# Mutating a minibinder against a Reyranella STAS/SEC14 domain-containing protein

The starting design was a helical, 81-residue minibinder modelled against a STAS/SEC14 domain-containing protein from Reyranella sp.

Target sequence: MAFHWHIDSKAKLILGSAAGVLTSSDLLNYLKTIAGVNALEYRQLLDLSQAIPEITLTEAVEIGVRIRMLRGDVVAGPAAIVMPKEQAEPLARMLGIMAMAHHPLRLFKDLELAKKWIDGFATQQSANAPG

Starting binder: KKKKLKELFDELDDEDDFELINIFVEEIGKEAKKILEDVMKDFPDFDEKEIIKEVLKRVEKFLKDADDSGFFPALYNAFQQ

The two are predicted to dock like this:
């Protein structure tokens, strides 16, 4: 099991990291877990800098559709992903396909930039709260 | 001329690579989202497996048409402007 995550329900933030081969089964287990605790709407900061994703086009479509079915009417939360260029470049199509469930997804080469981006959604959420 | 996605990335430095990668991810995601929404609207009685099969078919066509039409080189040129 190469993928680890921590769910912070107070901050509505998921912190994840992976090392080694990352499969569609790993991602589906993650998605099922966060759906099971009603965290699909949470912000996600995923450090995949040490991961080697092995996901096919068919699997990317399956994941994207599964996210859509799991979220139902809930808006899926934004995902900031840290990934080296060598992994991000060949995966751009697959990452785009998996984002079909319409949640903001962005790639970063460094964790600090990813953190700044994902923290912007926390501020935006607070600004909209009391009408 | 039509370029493969990889050839476009080979022409950029690292900072521009991530900006371009994110543009491609976003534009592909928008098209894939539209495809999924259309399939669910067109076939409201499909189960998850049937949805996946139809979405995959349409996604494969989109990616092939994008490669053939120069969709990604057009995004690259817009990014450079």
């Amino acid at each position: 099991m190469a993928f680890h995550w921590h769910i912070d329900s107070k901050a509505k933030l998921i912190l994840g990291s992976a090392a080694g081969v990352l499969t569609s089964s790993d991602l589906l287990n993650y998605l099922k877990t966060i759906a099971g605790v009603n965290a699909l709407e949470y912000r996600q900061l995923l450090d995949l800098s040490q991961a080697i994703p092995e996901i096919t086009l068919t699997e990317a479509v399956e994941i994207g559709v599964r996210i859509r079915m799991l979220r139902g009417d809930v808006v899926a939360g934004p995902a900031a992903i840290v990934m080296p260029k060598e992994q991000a470049e060949p995966l751009a199509r697959m990452l785009g396909i998996m984002a079909m469930a319409h949640h903001p997804l962005r790639l970063f080469k460094d964790l600090e930039l990813a953190k700044k981006w994902i923290d912007g959604f926390a501020t935006q959420q607070s600004a909209n709260a009391p009408g | 001329k039509k370029k493969k996605l990889k050839e476009l990335f080979d022409e950029l430095d690292d900072e521009d690579d991530f900006e371009l990668i994110n543009i491609f991810v976003e534009e592909i995601g928008k098209e894939a989202k539209k495809i999924l929404e259309d399939v669910m609207k067109d076939f409201p009685d499909f189960d998850e497996k049937e949805i996946i099969k139809e979405v995959l078919k349409r996604v494969e066509k989109f990616l092939k048409d994008a490669d053939d039409s120069g969709f990604f080189p057009a995004l690259y040129n817009a990014f450079q402007q």

All structures and binding effects described here were computed, not measured.

The binder's helix 2 ran from the target's K85 and L107–K109, across A92–I97, to M100 and R68. Helix 3 lay along the target helix spanning L57–M69. Binder D17, E48 and D67 formed salt bridges with target K85, R66 and R93, respectively. Each variant was built on the incumbent, the best design up to that point, and compared with it. Mutated positions always belong to the binder.

## 1. A32->S + K33->E + E60->K

A32->S + K33->E + E60->K had essentially no effect on predicted binding. In helix 2, S32 kept contact with target M100 but lost I97, while E33 added a hydrogen bond to target H102. In helix 3, K60 settled against target L57. The starting design remained the incumbent.

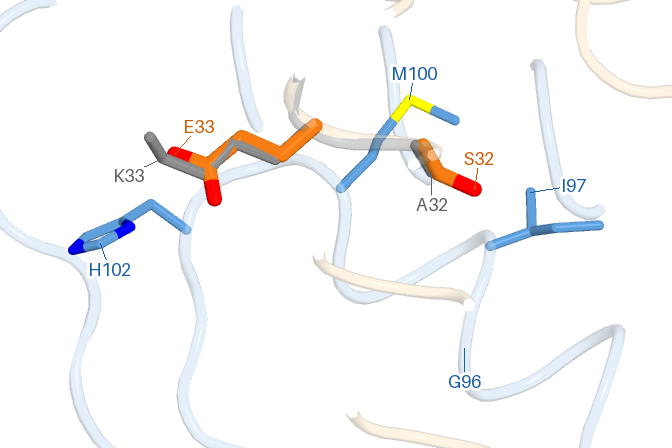
A32->S and K33->E near target I97, M100 and H102, with old side chains in gray, new ones in orange and target residues in blue. Dashes in these pictures mark polar contacts in a single prediction; a bond that most other predictions lack is treated as absent in the text.

## 2. E15->Q + F18->M + E48->D

With E15->Q + F18->M + E48->D adopted, the binder was predicted to bind about as before. Flexible, nonpolar M18 covered the same target patch as phenylalanine, including A88, L107 and F108. The shorter D48 lost the salt bridge to target R66, suggesting that it was dispensable here. Q15 made no lasting contact.

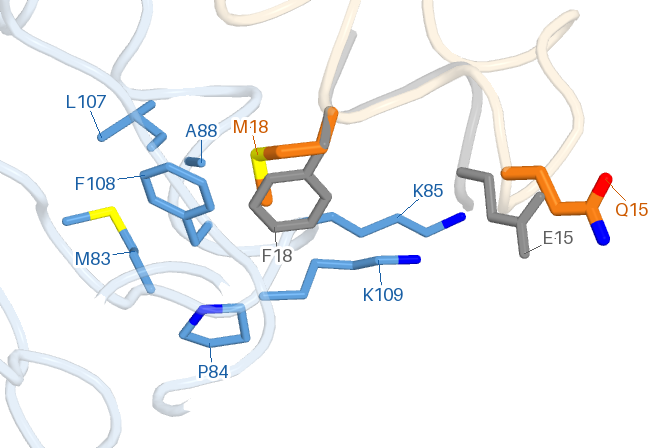
F18->M and E15->Q beside target K85, A88 and L107–K109.

## 3. L5->W + E48->L + I52->Q

After L5->W + E48->L + I52->Q, the binder showed near parity with the incumbent in computed affinity. W5 reached from helix 1 to target A92 and R93 and hydrogen-bonded to E89. Q52 bonded to the backbone of target E62, while L48 touched R66 without a salt bridge. These exchanges brought no net advantage.

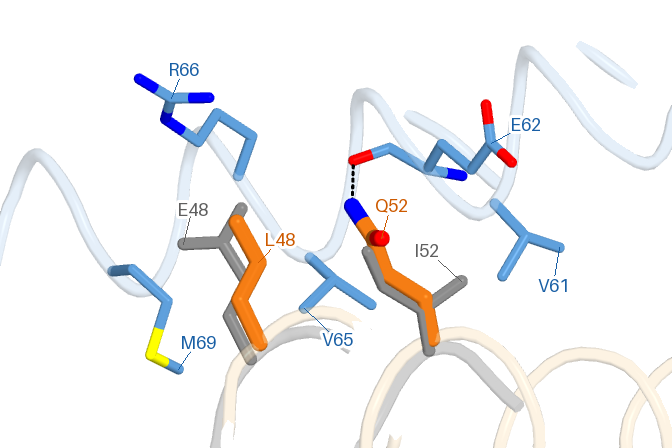
I52->Q and E48->L along target E62, V65, R66 and M69.

## 4. A32->R + V55->I + E60->L

It seemed that A32->R + V55->I + E60->L, placed in the incumbent, was strongly unfavorable to predicted binding. R32 hydrogen-bonded to the backbone of target I97 and A99, but both it and binder K33 lost M100. I55 retained target V61, binder V59 lost it, and L60 met target L57. Arginine may have been too bulky for a site that had held alanine.

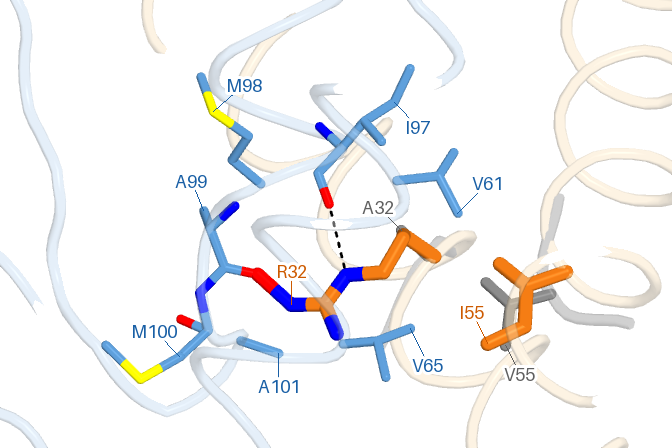
A32->R and V55->I with target V61, I97, A99 and M100.

## 5. D10->E + F18->L + M40->I

Under D10->E + F18->L + M40->I, modelled affinity held roughly steady. L18 kept target L107–K109 but no longer reached K85 or A88. E10 avoided the like-charge approach to target E89, and I40 preserved contact with R68 and M69. A new salt bridge between binder E37 and target R68 may have offset the smaller footprint.

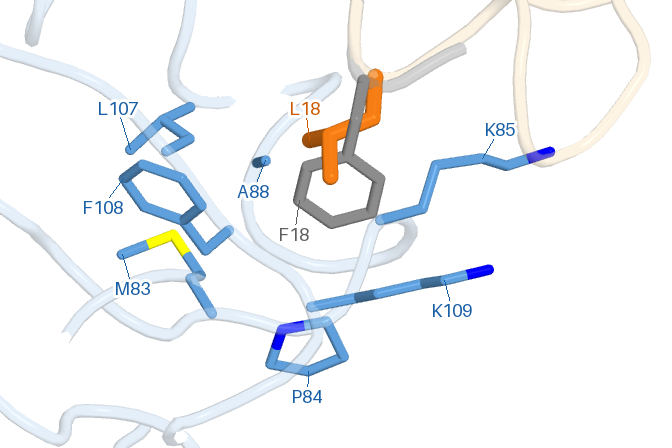
F18->L among target K85, A88 and L107–K109.

## 6. I28->V + E60->L + F72->W

I28->V + E60->L + F72->W left predicted binding about unchanged. V28, smaller but still nonpolar, retained target R93, G96 and I97. L60 contacted target L57 as binder L56 let go of it, and W72 in helix 4 stayed off the interface.

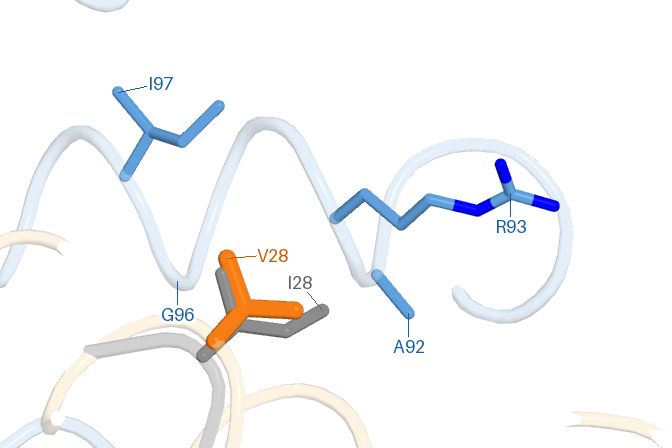
I28->V facing target R93, G96 and I97.

## 7. L5->E + N22->Q + K33->L

Once L5->E + N22->Q + K33->L was introduced, the binder was expected to bind much as before. Q22 kept the hydrogen bond to the backbone of target L107 and added one to L105, so either amide appeared to suit this strand. E5 paired with target R93, and L33 kept lysine's contacts with target M100 and H102.

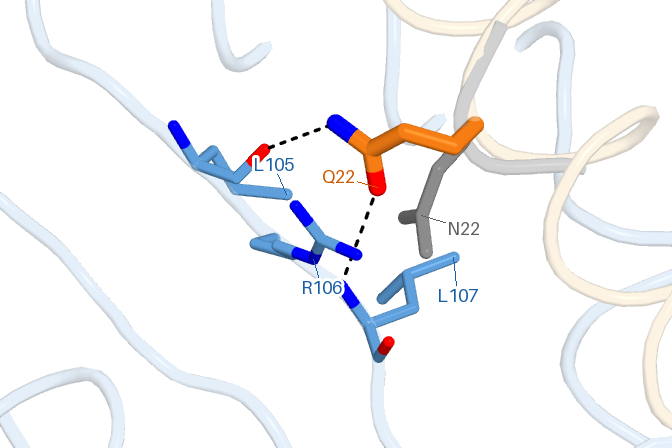
N22->Q at the target's L105–L107 strand.

## 8. V25->Q + V59->W + L63->I

After V25->Q + V59->W + L63->I, the binder showed a predicted loss in affinity. Q25 traded target L95 and G96 for a backbone hydrogen bond to L105. W59 shifted from target V61 to L57, I63 lost L57, and the salt bridge from binder D67 to target R93 disappeared. The large tryptophan may have unsettled helix 3. The starting design was still the incumbent.

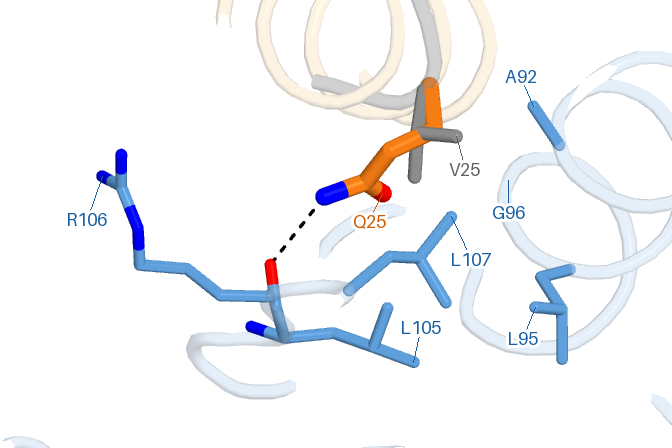
V25->Q between target A92, G96 and L105.

## 9. L12->D + F18->W + E60->F

L12->D + F18->W + E60->F appeared inconsequential for computed binding. W18 extended the aromatic footprint to target P84, and F60 rested on L57, while the loop residue D12 made no steady contact. Binder F9 and A32 lost target E89 and I97, respectively.

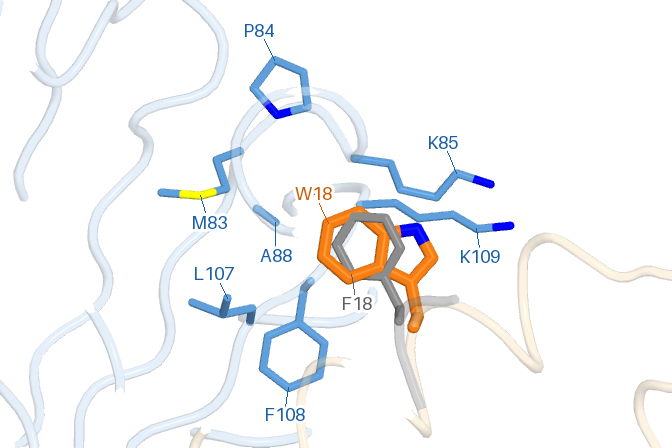
F18->W beside target P84, K85, A88 and L107–K109.

## 10. D17->F + F18->W + V25->Q

Under D17->F + F18->W + V25->Q, predicted affinity went up, and this variant became the incumbent. F17 gave up the salt bridge to target K85 but lay against K85 and A88 and removed a negative charge near E89. W18 spread to target M83 and P84, Q25 bonded to the L105 backbone, and binder F24 joined the interface at target E89, A92 and R93.

W18 and Q25 had each appeared before without a gain, so F17 or the combination was plausibly responsible.

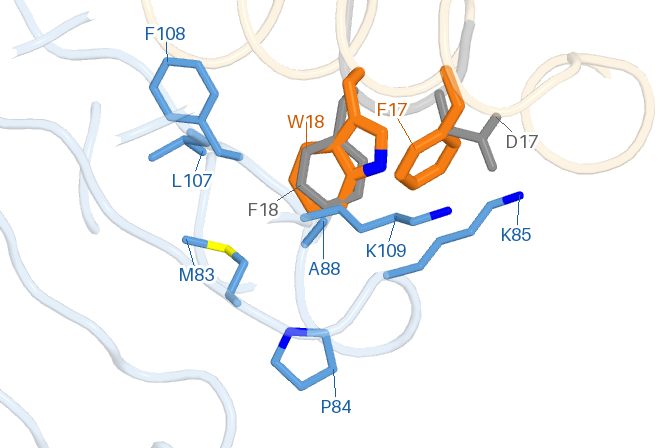
F18->W and D17->F over target M83–K85, A88 and L107–K109.

## 11. Q25->H + I28->T + L56->S

Q25->H + I28->T + L56->S weakened predicted binding. H25 and T28 preserved their predecessors' contacts. The small, polar S56 lost target L57 and only grazed T58 and V61, and binder F24 left the interface. Reduced nonpolar coverage was a likely cause.

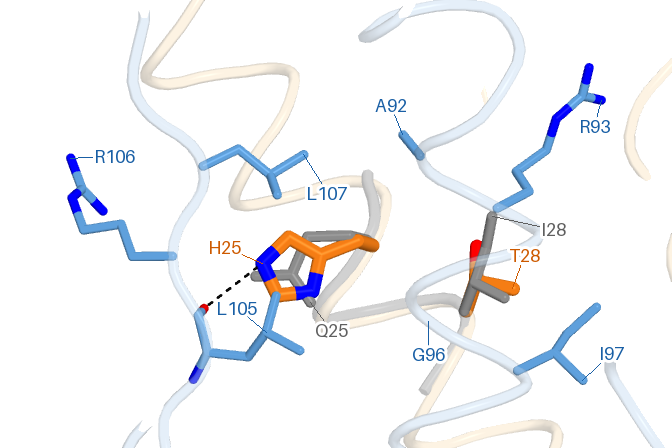
Q25->H and I28->T near target A92, R93, I97 and L105–L107.

## 12. W18->V + N22->E + A32->G

With W18->V + N22->E + A32->G in place, the binder was predicted to bind far more loosely. V18 reached only target F108 and K109. E22 gained a salt bridge to target R106, but the backbone hydrogen bonds to L107 and, from binder Q25, to L105 were lost. Unlike an amide, a carboxylate cannot donate such a bond. G32 scarcely met target M100.

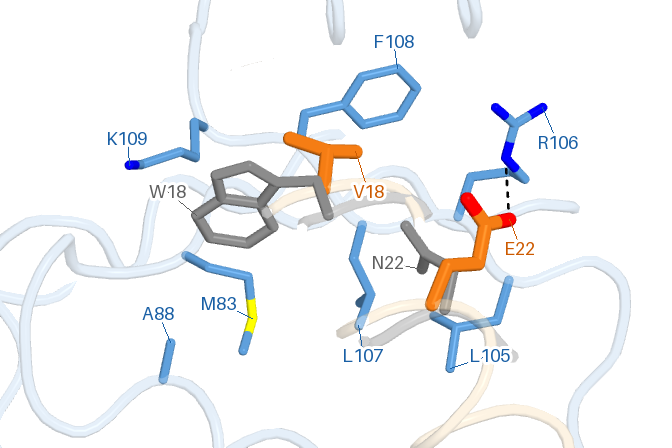
W18->V and N22->E with target M83, A88 and L105–K109.

## 13. E48->N + L56->R + V59->A

After E48->N + L56->R + V59->A, computed affinity fell below the incumbent's. N48 lost the salt bridge to target R66, R56 lost L57, and A59 no longer reached I97. Since earlier variants had tolerated losing that bridge, thinner nonpolar packing along helix 3 was the likelier explanation.

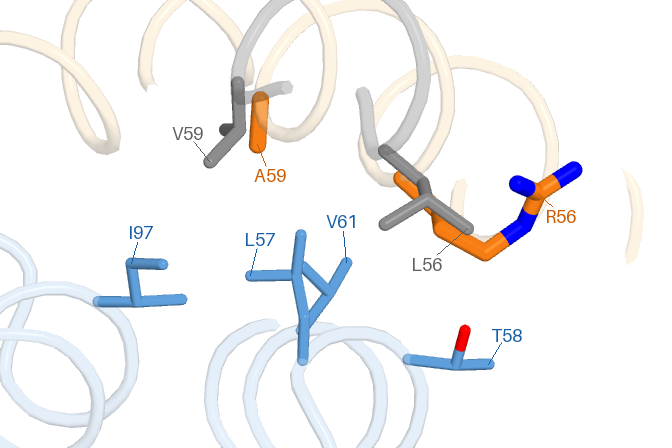
L56->R and V59->A opposite target L57, T58, V61 and I97.

## 14. Q25->P + L56->D + E60->K

Q25->P + L56->D + E60->K proved favorable to predicted binding and was carried forward as the incumbent. P25 gave up the backbone hydrogen bond but stayed against target L105 and L107. D56 and K60 both hydrogen-bonded to target T58, apparently a good substitute for their lost contacts with L57. K60 had brought no gain in the first variant, so it may have depended on its new partners.

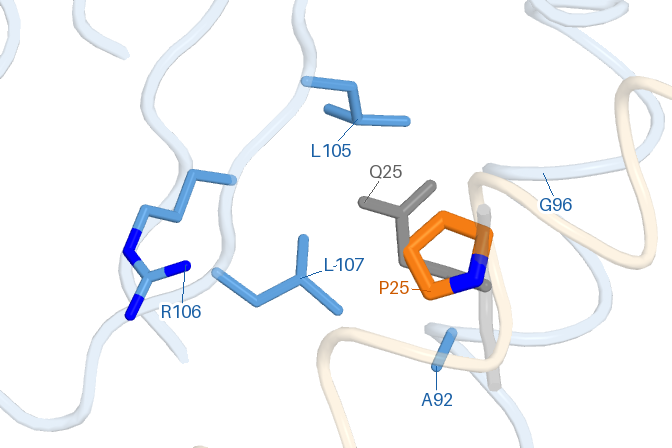
Q25->P near target A92, L105 and L107.

## 15. P25->Q + K33->E + E37->N

Under P25->Q + K33->E + E37->N, modelled affinity went down. Q25 regained the bond to the target L105 backbone, N37 bonded to target R68, and E33 added target A101. However, binder F24 lost target A92 and R93, and binder D56 lost V61. The added hydrogen bonds seemingly did not make up for this packing.

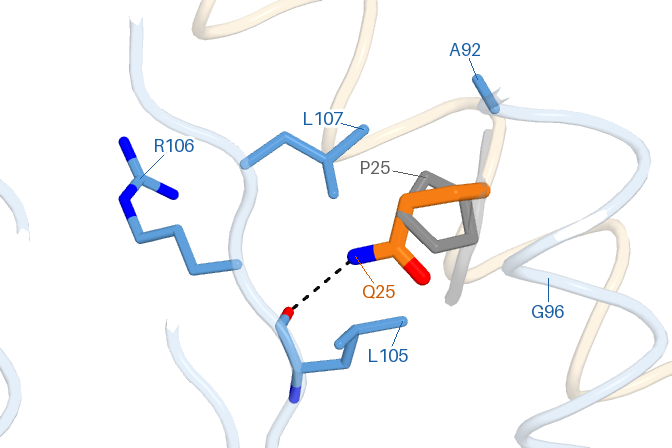
P25->Q beside target A92 and L105–L107.

## 16. F9->M + E26->F + L63->K

F9->M + E26->F + L63->K weakened computed binding. M9 and K63 only brushed target E89 and L57, respectively, while F26 gained target A101. Binder F24 again lost target A92 and R93. Charged lysine was probably a poor replacement for leucine against the nonpolar L57.

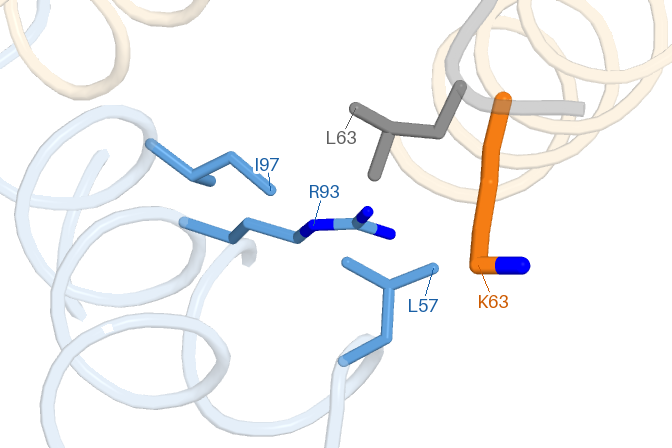
L63->K near target L57, R93 and I97.

## 17. F17->H + F24->G + D56->E

Once F17->H + F24->G + D56->E was adopted, the binder was expected to bind much more weakly. H17 lost target A88, and G24 had no side chain to cover A92 and R93; glycine also tends to destabilize helices. The longer E56 kept its hydrogen bond to target T58, but binder K60 lost its own.

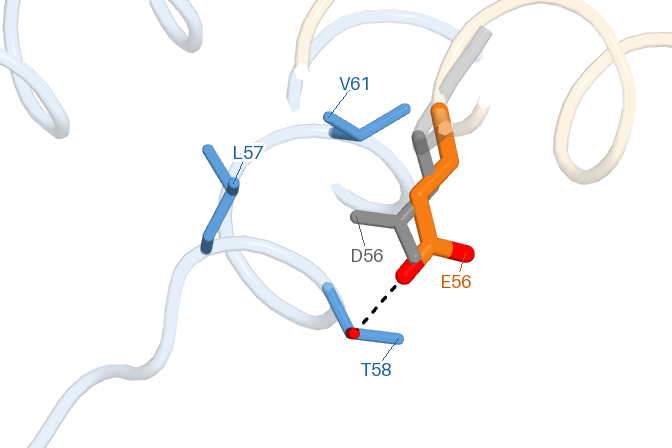
D56->E beside target L57, T58 and V61.

## 18. L36->V + D56->E + D67->S

After L36->V + D56->E + D67->S, the binder showed a large predicted loss in affinity. V36 fell short of target R68, S67 lost the salt bridge to R93, and binder F24 lost target A92 and R93. E56 again kept aspartate's contacts, so these did not explain why both variants carrying it fared so poorly.

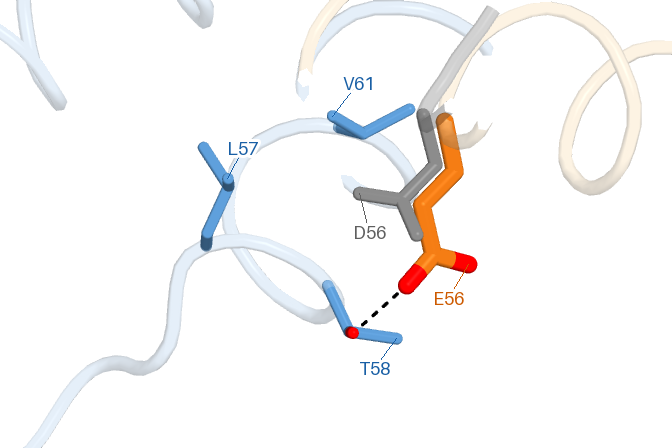
D56->E with target T58, V61 and L57.

## The final design and what the target favors

The best design was variant 14, which differed from the start by D17->F + F18->W + V25->P + L56->D + E60->K. It was predicted to bind better than the start, with a confidently modelled interface.

Final binder: KKKKLKELFDELDDEDFWELINIFPEEIGKEAKKILEDVMKDFPDFDEKEIIKEVDKRVKKFLKDADDSGFFPALYNAFQQ

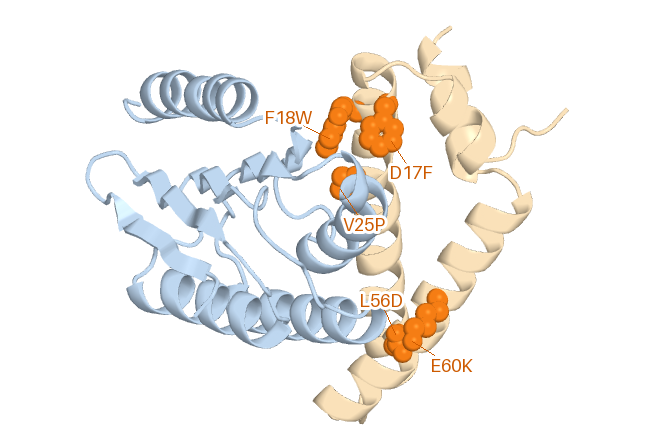
The final complex, with the target in pale blue, the binder in pale orange and side chains that differ from the start as orange spheres.

Because mutations always came in groups, preferences at single positions remain inferences. On binder helix 2, the predictions favored aromatics at 17 and 18 over target K85, A88 and L107–K109, although methionine and leucine were tolerated at 18. They also favored an amide at 22 for the target L107 backbone, F24 against target A92 and R93, proline at 25 beside target L105, a small side chain at 32 and leucine at 36.

On helix 3, they favored D56 and K60 bonded to target T58, V59 against target V61 and I97, L63 against target L57, and D67 paired with target R93. Positions 5, 33 and 48 appeared more permissive.

The predictions argued against valine at 18, glutamate at 22 or 56, glycine at 24 or 32, arginine at 32, and much larger or smaller side chains at 59. They also gave little reason to add hydrogen bonds or salt bridges at the expense of the packing along these two helices.